# Design review: an antibody Fv against a Rhizobiaceae response regulator

Target sequence: MNLPPEGGGPLSNLSALILEDAFLIAYEAEQALLELGANSVVIFQDLVEAVEAINRSDRFDLAVLDLSLSDGNSIEFAKTIKARGIPFVFTSGYAKPEEVATEFPDVPYLEKPYHFDRLKQVIQDLLKNR

Starting Fv: VH: EVQLQQSGAELVRPGALVKLSCKASGFTFTKSLTHWVKQRPEQGLEWIGWIKPHSGQTIYDPRFRGKASITADTSSNTAYLQLSSLTSEDAAVYYCATTLLIDGEFKMYWGQGTTLTVSA VL: DIQMTQSPSSLFASLGGKVTITCKASQDIEGSLAWFQHKPGKGPRLLIHYASTLQPGIPSRFSGSGSGRDYSFSISNLEPEDIATYYCLQYASGVTFGGGTKLEIK

Computed backbone of the complex, before any changes:
């Protein structure tokens, strides 16, 4: 039985959550995570469904969170994710708000549009530093 | 060469059910995002939903929930759109489309369309 | 539910000229907007995504701009091949097409 490679690790055996209602952006993020080896990726296009999944105790090891969604912002959801120890990154079409800087000082923040390779690098760094 | 070959025109009666198909070739179907779109001349284009063929996950526009069902068969590289309880409002041209990410670049390809006619 | 208002519904223009088509969203879509060209007998063709990012192989005489709720698409140096119907599409929340703009060239 072979062990996964040490230290160079893709996202092997990790389940990821993407909260992003823009389908091209969600699809690009999914492809980035799958290229890093994620075992499964689930896309939620609204906060209600993402909250329900977390409340059902669905297992997620990583999240990519759009800060602004059509049904609200993801700040309260991000507090829940943080409290459960799930590493995550914010994406947004806007500069980082002071609330985000104060509440999540160590969470990466990617402004849209971002390059596919940039998201991959941020995710790798996020998991390397855990 | 990327191709999306859609099934032929359909003539159906009100209340019936129809299943339209979209066969993919020239790309890795399981790495794509497949869409269905409805076109009526005076209503323009309406997005129905998409499916991720590798997982079967679907997302629908709320206006098509209960009307449309999108499935995919990865063994035949074919996506399907099933429409139920047909009315004259369902008469339209239906397109499948695919979104791909190749070398960091988005590509989008469309099928030729399938005409659905609903008559008593 | 995001509505897209596309203007104008039809255009007549001269070869070599320039046209501009606009789309206004009912709410901020953060640049999640695409432009498509649709010719009779063919499927639509993606020209621009994320408001201003031109697809590879699309001539630079096509351009897009805008932010928030207000977006514009322009074609300069019009050629006969540009006769088509053009659509905007928002993908910020669900997917909604604009009503389309039919372009005729005299």
């Amino acid at each position: 039985m072979n062990l996964p490679p040490e230290g160079g690790g893709p996202l092997s055996n990790l389940s990821a959550l993407i909260l992003e209602d823009a389908f091209l952006i969600a699809y690009e993020a999914e492809q980035a995570l799958l290229e890093l080896g994620a075992n499964s990726v689930v896309i939620f296009q609204d906060l209600v469904e993402a909250v329900e999944a977390i409340n059902r105790s669905d297992r997620f090891d990583l999240a990519v969170l759009d800060l602004s969604l059509s049904d609200g912002n993801s700040i309260e959801f991000a507090k829940t994710i943080k409290a459960r120890g799930i590493p995550f990154v914010f994406t947004s079409g806007y500069a980082k708000p002071e609330e985000v800087a104060t509440e999540f000082p160590d969470v990466p923040y990617l402004e849209k549009p971002y390059h596919f390779d940039r998201l991959k690098q941020v995710i790798q760094d996020l998991l390397k530093n855990r | 060469e990327v191709q999306l070959q859609q099934s032929g025109a359909e003539l159906v009666r009100p209340g019936a059910l129809v299943k339209l198909s979209c066969k993919a070739s020239g790309f890795t179907f399981t790495k794509s995002l497949t869409h269905w779109v409805k076109q009526r001349p005076e209503q323009g284009l309406e997005w129905i939903g998409w499916i991720k063929p590798h997982s079967g996950q679907t997302i629908y526009d709320p206006r098509f929930r209960g009307k449309a069902s999108i499935t995919a068969d990865t063994s035949s590289n074919t996506a399907y759109l099933q429409l139920s309880s047909l009315t004259s409002e369902d008469a339209a041209v239906y397109y499948c489309a695919t979104t791909l990410l190749i070398d960091g670049e988005f590509k989008m390809y469309w099928g030729q369309g399938t005409t659905l006619t609903v008559s008593a | 539910d995001i509505q897209m208002t596309q203007s104008p519904s039809s255009l007549f223009a001269s070869l070599g000229g320039k046209v501009t088509i606009t789309c206004k969203a009912s709410q901020d879509i953060e640049g999640s907007l695409a432009w498509f060209q649709h010719k009779p007998g063919k499927g639509p063709r993606l020209l621009i995504h994320y408001a201003s990012t031109l697809q590879p192989g699309i001539p630079s005489r096509f351009s897009g701009s805008g932010s928030g709720r207000d977006y514009s698409f322009s074609i300069s140096n019009l050629e006969p091949e540009d006769i088509a119907t053009y659509y905007c599409l928002q993908y910020a929340s669900g997917v909604t097409f604009g009503g389309g703009t039919k372009l005729e060239i005299k």

The target is a response regulator from Rhizobiaceae, or possibly one domain of it. All structures and binding outcomes here are computed, not measured. Numbering is sequential along each chain; binder residues are labelled VH or VL, and unlabelled residues belong to the target.

The site centres on a helix presenting Phe23, Leu24, Ile25 and Tyr27, followed by the acidic Glu28 and Glu30. In the starting model, VH covers Tyr27 and reaches the strand at Ile43, VL meets Ile25 and the loops at Tyr94 and Pro113, and both chains surround Phe23 and Leu24. Each candidate is built on the best design so far, the incumbent.

## 1. VH L33W

Predicted binding for VH L33W is stronger than for the starting design. In CDR-H1, leucine contacts only Phe23 and Tyr27. Tryptophan keeps both, extends to Ala26, Glu30 and Ile43, and hydrogen-bonds to Glu30. The indole probably suits this spot because it combines a broad nonpolar face with a donor for the nearby acid. Elsewhere, VL Tyr50 gains a hydrogen bond to Glu28, while VL Tyr91 loses its backbone bond to Phe23. The mutation is carried forward.

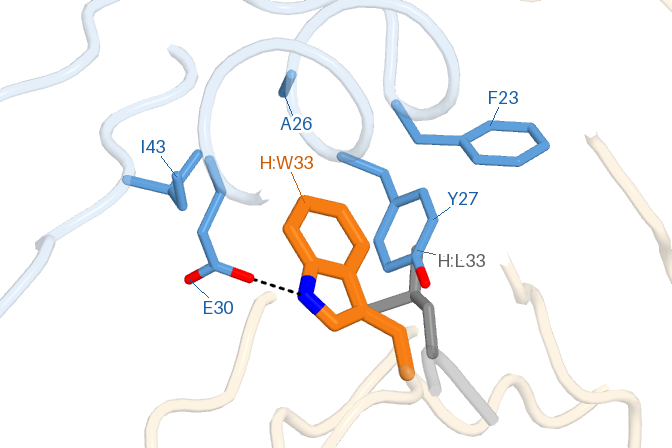
VH L33W, with the old side chain gray, the new one orange, and target Phe23, Ala26, Tyr27, Glu30 and Ile43 blue. The close-ups each come from a single predicted structure, whose polar contacts are dashed; the description keeps to bonds found in a majority of the models.

## 2. VH L100G/VL Y91L

VH L100G/VL Y91L has far lower predicted affinity than the incumbent and is dropped. VL Tyr91 in CDR-L3 spans Ala22, Phe23 and Leu24; leucine holds only Phe23, though it restores the backbone bond. VH position 100 in CDR-H3 only grazes Tyr27 either way, but contacts elsewhere with Phe116 and Tyr94 disappear. A looser glycine-containing loop and the missing ring could both contribute.

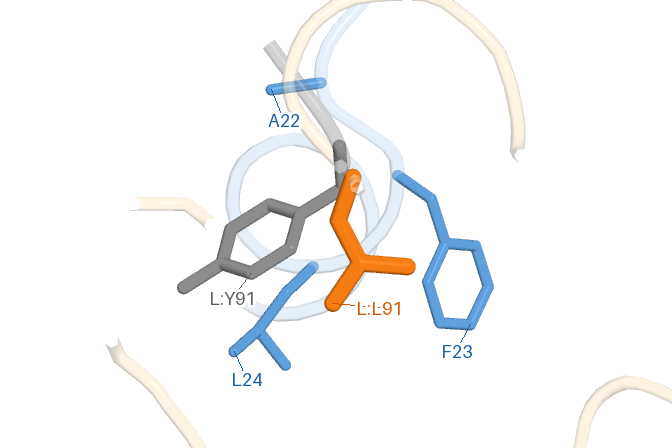
VL Y91L beside target Ala22, Phe23 and Leu24.

## 3. VL S32N/A92S

With VL S32N/A92S in place, modelled binding is stronger, and this candidate becomes the incumbent. Before and after, VL position 32 in CDR-L1 lightly touches Ala22 and Ile25, as VL position 92 in CDR-L3 does Asp21 and Ala22. The contacts do not explain the gain, and neither mutation can be credited alone.

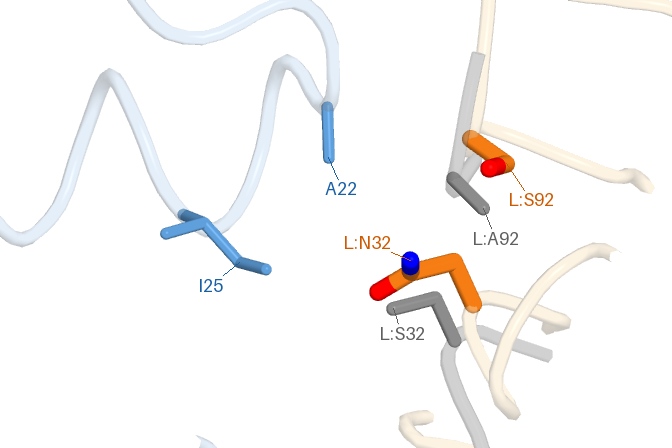
VL S32N/A92S near target Ala22 and Ile25.

## 4. VH K52S/H54R

Computed binding strength for VH K52S/H54R exceeds the incumbent's, so both CDR-H2 mutations are kept. VH Lys52 forms a salt bridge with Glu30 and a hydrogen bond to the Val41 backbone; serine gives up both and scarcely reaches Glu30. VH His54 has no steady contact, whereas arginine lies against Leu34. The new packing may outweigh the lost bonds, or a small side chain may fit better beside VH Trp33, which already engages Glu30.

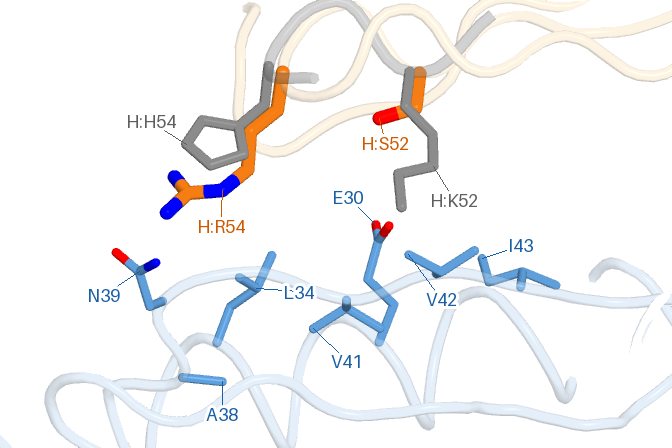
VH K52S/H54R with target residues including Glu30, Leu34 and Val41.

## 5. VL G94S

Predicted affinity for VL G94S is similar to that of the incumbent, which stays. Glycine and serine at this CDR-L3 position both just brush Asp21, so the added hydroxyl appears to find no useful partner.

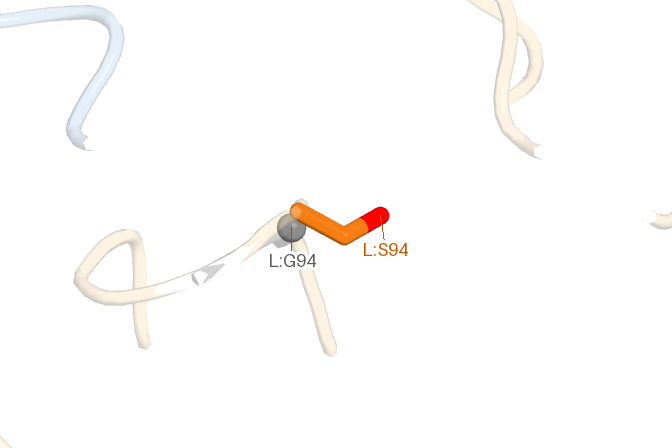
VL G94S, with no target residue close enough to draw.

## 6. VH W33Y/VL V95T

With VH W33Y/VL V95T, binding is predicted to weaken, and the pair is set aside. VH Tyr33 retains Tyr27 and the Glu30 hydrogen bond but loses tryptophan's packing against Phe23, Ala26 and Ile43. In CDR-L3, VL Val95 rests on Phe23, which the more polar threonine hardly touches. Both mutations reduce nonpolar coverage, a likely cost even though VH Trp50 now meets Phe23.

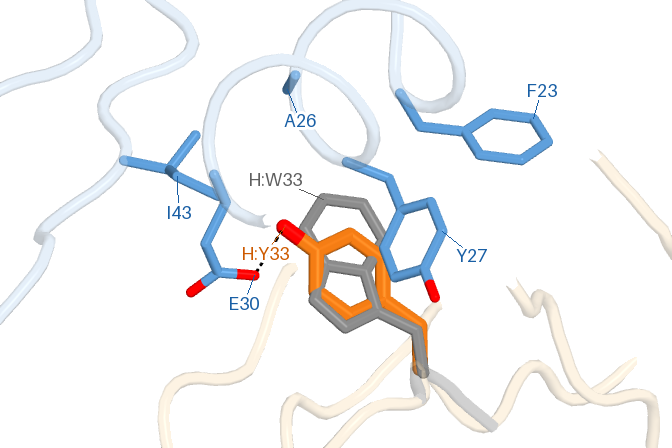
VH W33Y among target Phe23, Ala26, Tyr27, Glu30 and Ile43.

## 7. VH W50Y/VL S92V

Modelled binding strength for VH W50Y/VL S92V falls below the incumbent's, so neither is kept. Either aromatic at VH position 50 in CDR-H2 only skims Phe23, Ile43 and Gln45, and VL position 92 remains marginal to Asp21 and Ala22. However, VL Tyr50 loses its packing on Leu24 and Ile25, suggesting an indirect cost from one or both mutations.

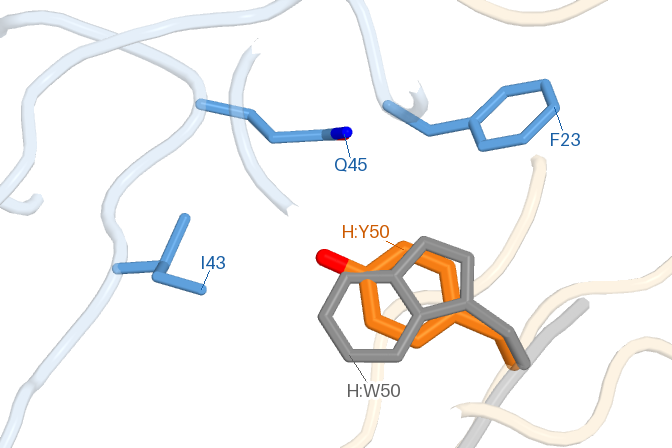
VH W50Y near target Phe23, Ile43 and Gln45.

## 8. VH T99V/L100R

VH T99V/L100R has lower computed affinity than the incumbent and is discarded. At VH position 99 in CDR-H3, valine preserves threonine's packing and backbone hydrogen bond with Tyr27. Next door, arginine is as peripheral as leucine. VL Glu30 loses a hydrogen bond to Tyr94 and VL Tyr50 leaves Leu24, while new packing appears at Glu28 and Ala22. These mixed shifts give no clear cause.

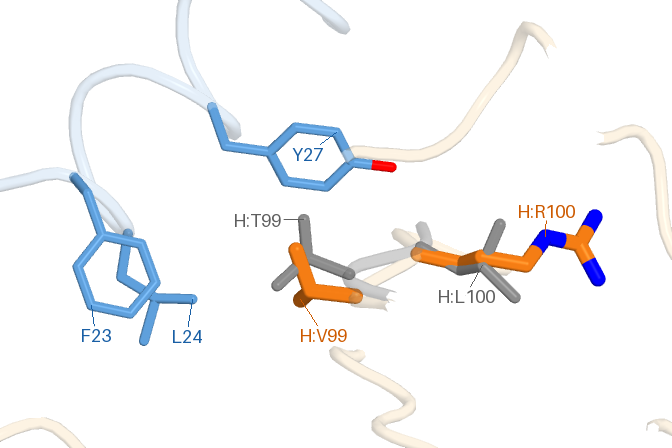
VH T99V/L100R with target Phe23, Leu24 and Tyr27.

## 9. VL L89F/G94L

With VL L89F/G94L in CDR-L3, expected binding is about the same, and the incumbent stands. VL Phe89 packs against Phe23, which leucine hardly reaches. VL Leu94 adds a glancing touch of Gln45 to the one at Asp21. Phe23 is already well surrounded, so more contact there may offer little.

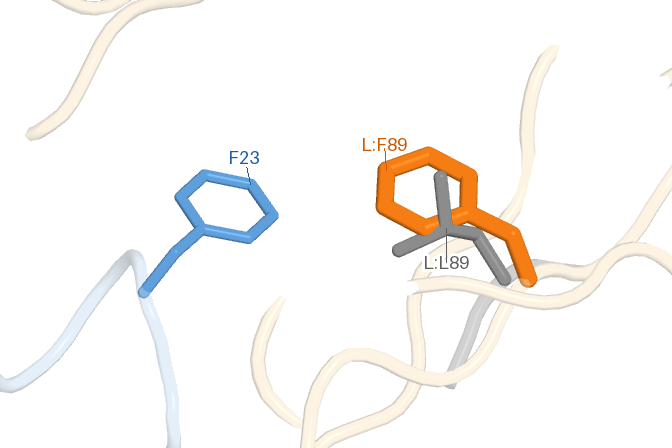
VL L89F beside target Phe23.

## 10. VH W50R/T99S

Binding for VH W50R/T99S is computed to be weaker than for the incumbent, which is retained. VH Arg50 stays loosely near Ile43 and Gln45 but lacks tryptophan's light contact with Phe23, and VH Gln57 stops packing against Ile43. VH Ser99 keeps threonine's interactions with Tyr27. A charge beside this nonpolar patch may be unfavourable, though the serine's effect cannot be separated out.

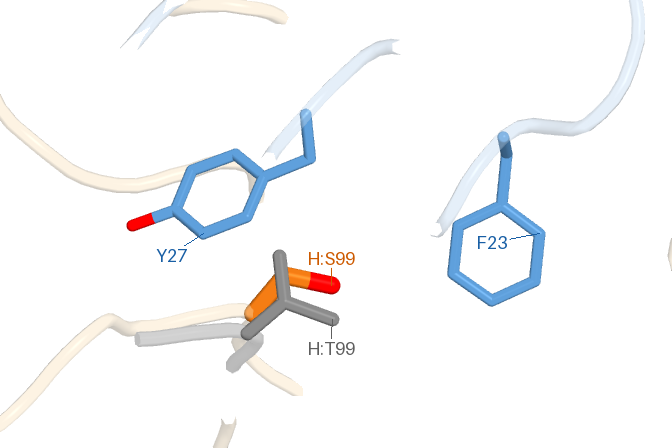
VH T99S with target Phe23 and Tyr27.

## 11. VL N32F

VL N32F is similar to the incumbent in predicted affinity and is not adopted. Phenylalanine turns asparagine's faint contacts with Ala22 and Ile25 into packing and also reaches Lys112. Meanwhile, nearby VL Glu30 loses its hydrogen bond to Tyr94. The gain and loss may cancel.

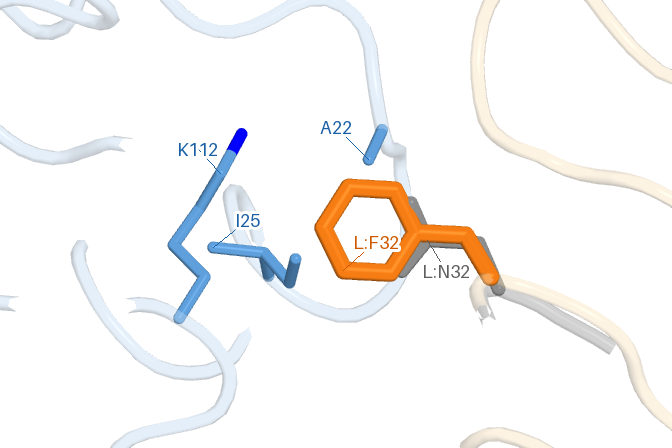
VL N32F with target Ala22, Ile25 and Lys112.

## 12. VH S32Y/VL Y50K

With VH S32Y/VL Y50K in place, predicted binding is far weaker, and the incumbent holds. VL Tyr50 in CDR-L2 covers Leu24, Ile25 and Pro113 and hydrogen-bonds to Glu28. Lysine makes no lasting contact, despite that nearby acid. In CDR-H1, VH Tyr32 grazes Gln31 as well as the Tyr27 that serine brushes, while VH Lys31 and VH Leu101 lose their backbone bonds to Tyr27. Removing the VL ring is a plausible cause, but the disturbance in VH may also matter.

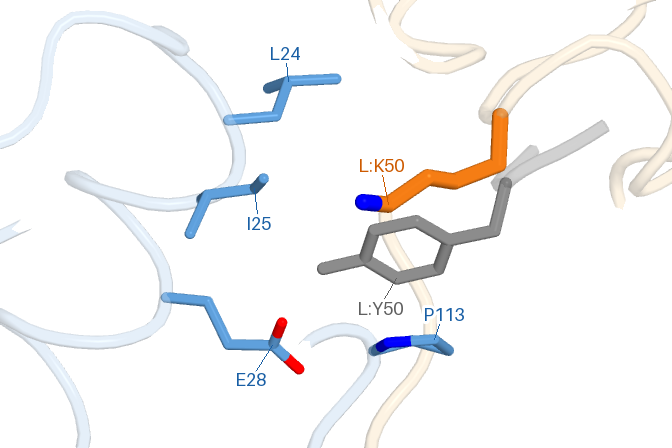
VL Y50K with target Leu24, Ile25, Glu28 and Pro113.

## 13. VH L101P

Modelled binding strength for VH L101P is lower than the incumbent's, so leucine stays. VH Leu101 in CDR-H3 contacts Gln31 and Phe116 and bonds to Tyr27 through its backbone. Proline sits against Tyr27 and Gln31 but loses both Phe116 and the bond. Its shorter reach and lack of a backbone NH probably account for the decline.

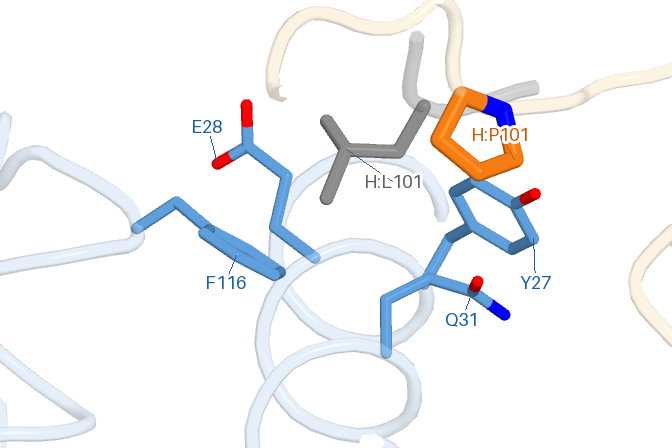
VH L101P among target Tyr27, Glu28, Gln31 and Phe116.

## 14. VH R54H/L100M

Computed affinity for VH R54H/L100M is similar to that of the incumbent, which remains. The restored histidine contacts Leu34 as arginine does, methionine is as marginal to Tyr27 as leucine, and VH Ser52 gains a hydrogen bond to Glu30. Arginine thus seems dispensable. This hints that VH K52S matters in candidate 4, although the accompanying methionine prevents a clean comparison.

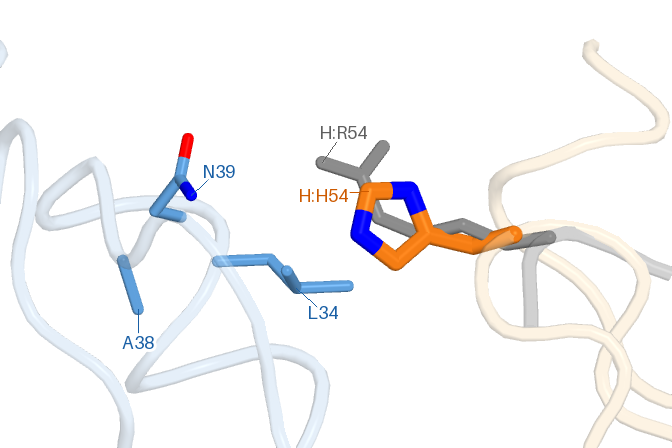
VH R54H near target Leu34, Ala38 and Asn39.

## 15. VH W33L/VL D28I

With VH W33L/VL D28I, binding is expected to be far weaker than the incumbent's, and both are dropped. Back at leucine, VH position 33 keeps Tyr27 but loses Phe23, Ala26, Glu30 and Ile43. VL position 28 in CDR-L1 only skirts Tyr94 with either residue, though the VL Glu30 bond to Tyr94 and VL Tyr50 packing on Leu24 vanish. Given candidate 1, removing tryptophan probably explains much of the drop.

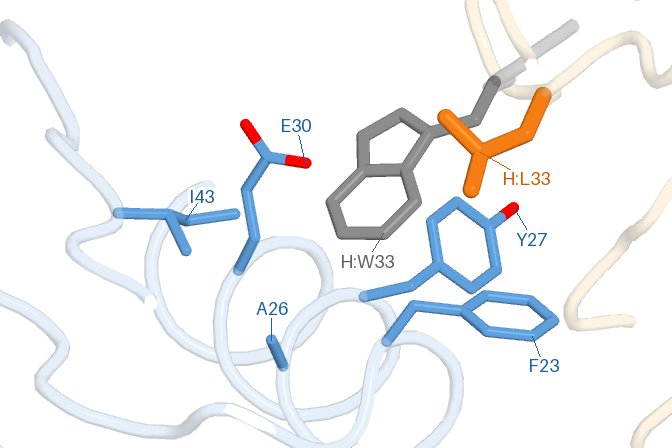
VH W33L among target Phe23, Ala26, Tyr27, Glu30 and Ile43.

## 16. VH T99V/VL Y91L

Predicted binding strength for VH T99V/VL Y91L is below the incumbent's, and the pair is not kept. VL Leu91 preserves tyrosine's contacts with Phe23 and Leu24 and adds a backbone bond to Phe23. VH Val99, unlike in candidate 8, exchanges its Tyr27 packing and bond for contact with Leu24. VH Leu101 and VH Phe106 also lose their hold on Tyr27, which may outweigh the contacts gained elsewhere.

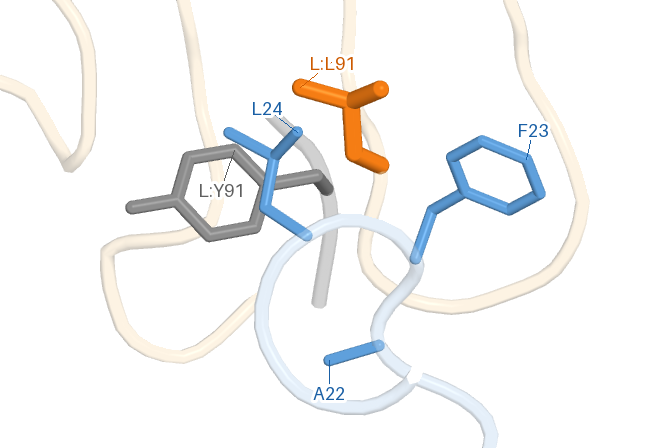
VL Y91L with target Ala22, Phe23 and Leu24.

## The resulting design

The overall best is candidate 4, carrying VH L33W/K52S/H54R and VL S32N/A92S. It is predicted to bind far more strongly than the starting Fv, and its interface is modelled with confidence.

Final Fv: VH: EVQLQQSGAELVRPGALVKLSCKASGFTFTKSWTHWVKQRPEQGLEWIGWISPRSGQTIYDPRFRGKASITADTSSNTAYLQLSSLTSEDAAVYYCATTLLIDGEFKMYWGQGTTLTVSA VL: DIQMTQSPSSLFASLGGKVTITCKASQDIEGNLAWFQHKPGKGPRLLIHYASTLQPGIPSRFSGSGSGRDYSFSISNLEPEDIATYYCLQYSSGVTFGGGTKLEIK

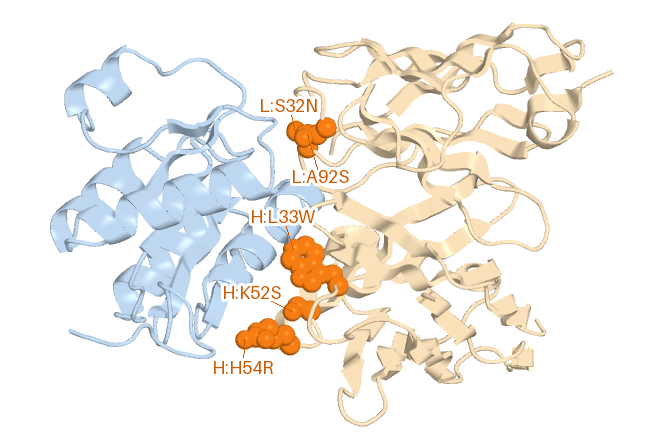
The final complex, with the target pale blue, the binder pale orange and side chains that differ from the start as orange spheres.

## What this target wants from a binder

The predictions favor aromatics that cover the helix's nonpolar surface while hydrogen-bonding to its acids: VH Trp33 with Glu30, the best-supported choice, and VL Tyr50 with Glu28. They also favor keeping the backbone bonds from VH Lys31, VH Thr99 and VH Leu101 to Tyr27, with that leucine reaching Phe116. Around Phe23 and Leu24, the favored design uses aromatic or nonpolar side chains, including VH Phe106, VL Tyr91 and VL Val95.

At the rim, it has small polar residues at VH 52, VL 32 and VL 92, all introduced in paired mutations, and VL Glu30 bonded to Tyr94. Either arginine or histidine at VH 54 can cover Leu34.

The predictions argue against smaller side chains at VH 33 and proline at VH 101. On paired evidence only, they also disfavor lysine at VL 50, leucine at VL 91, glycine at VH 100, and the replacements tried for VH Trp50 and VH Thr99. Extra bulk at VL 32, VL 89 or VL 94 brings no predicted benefit.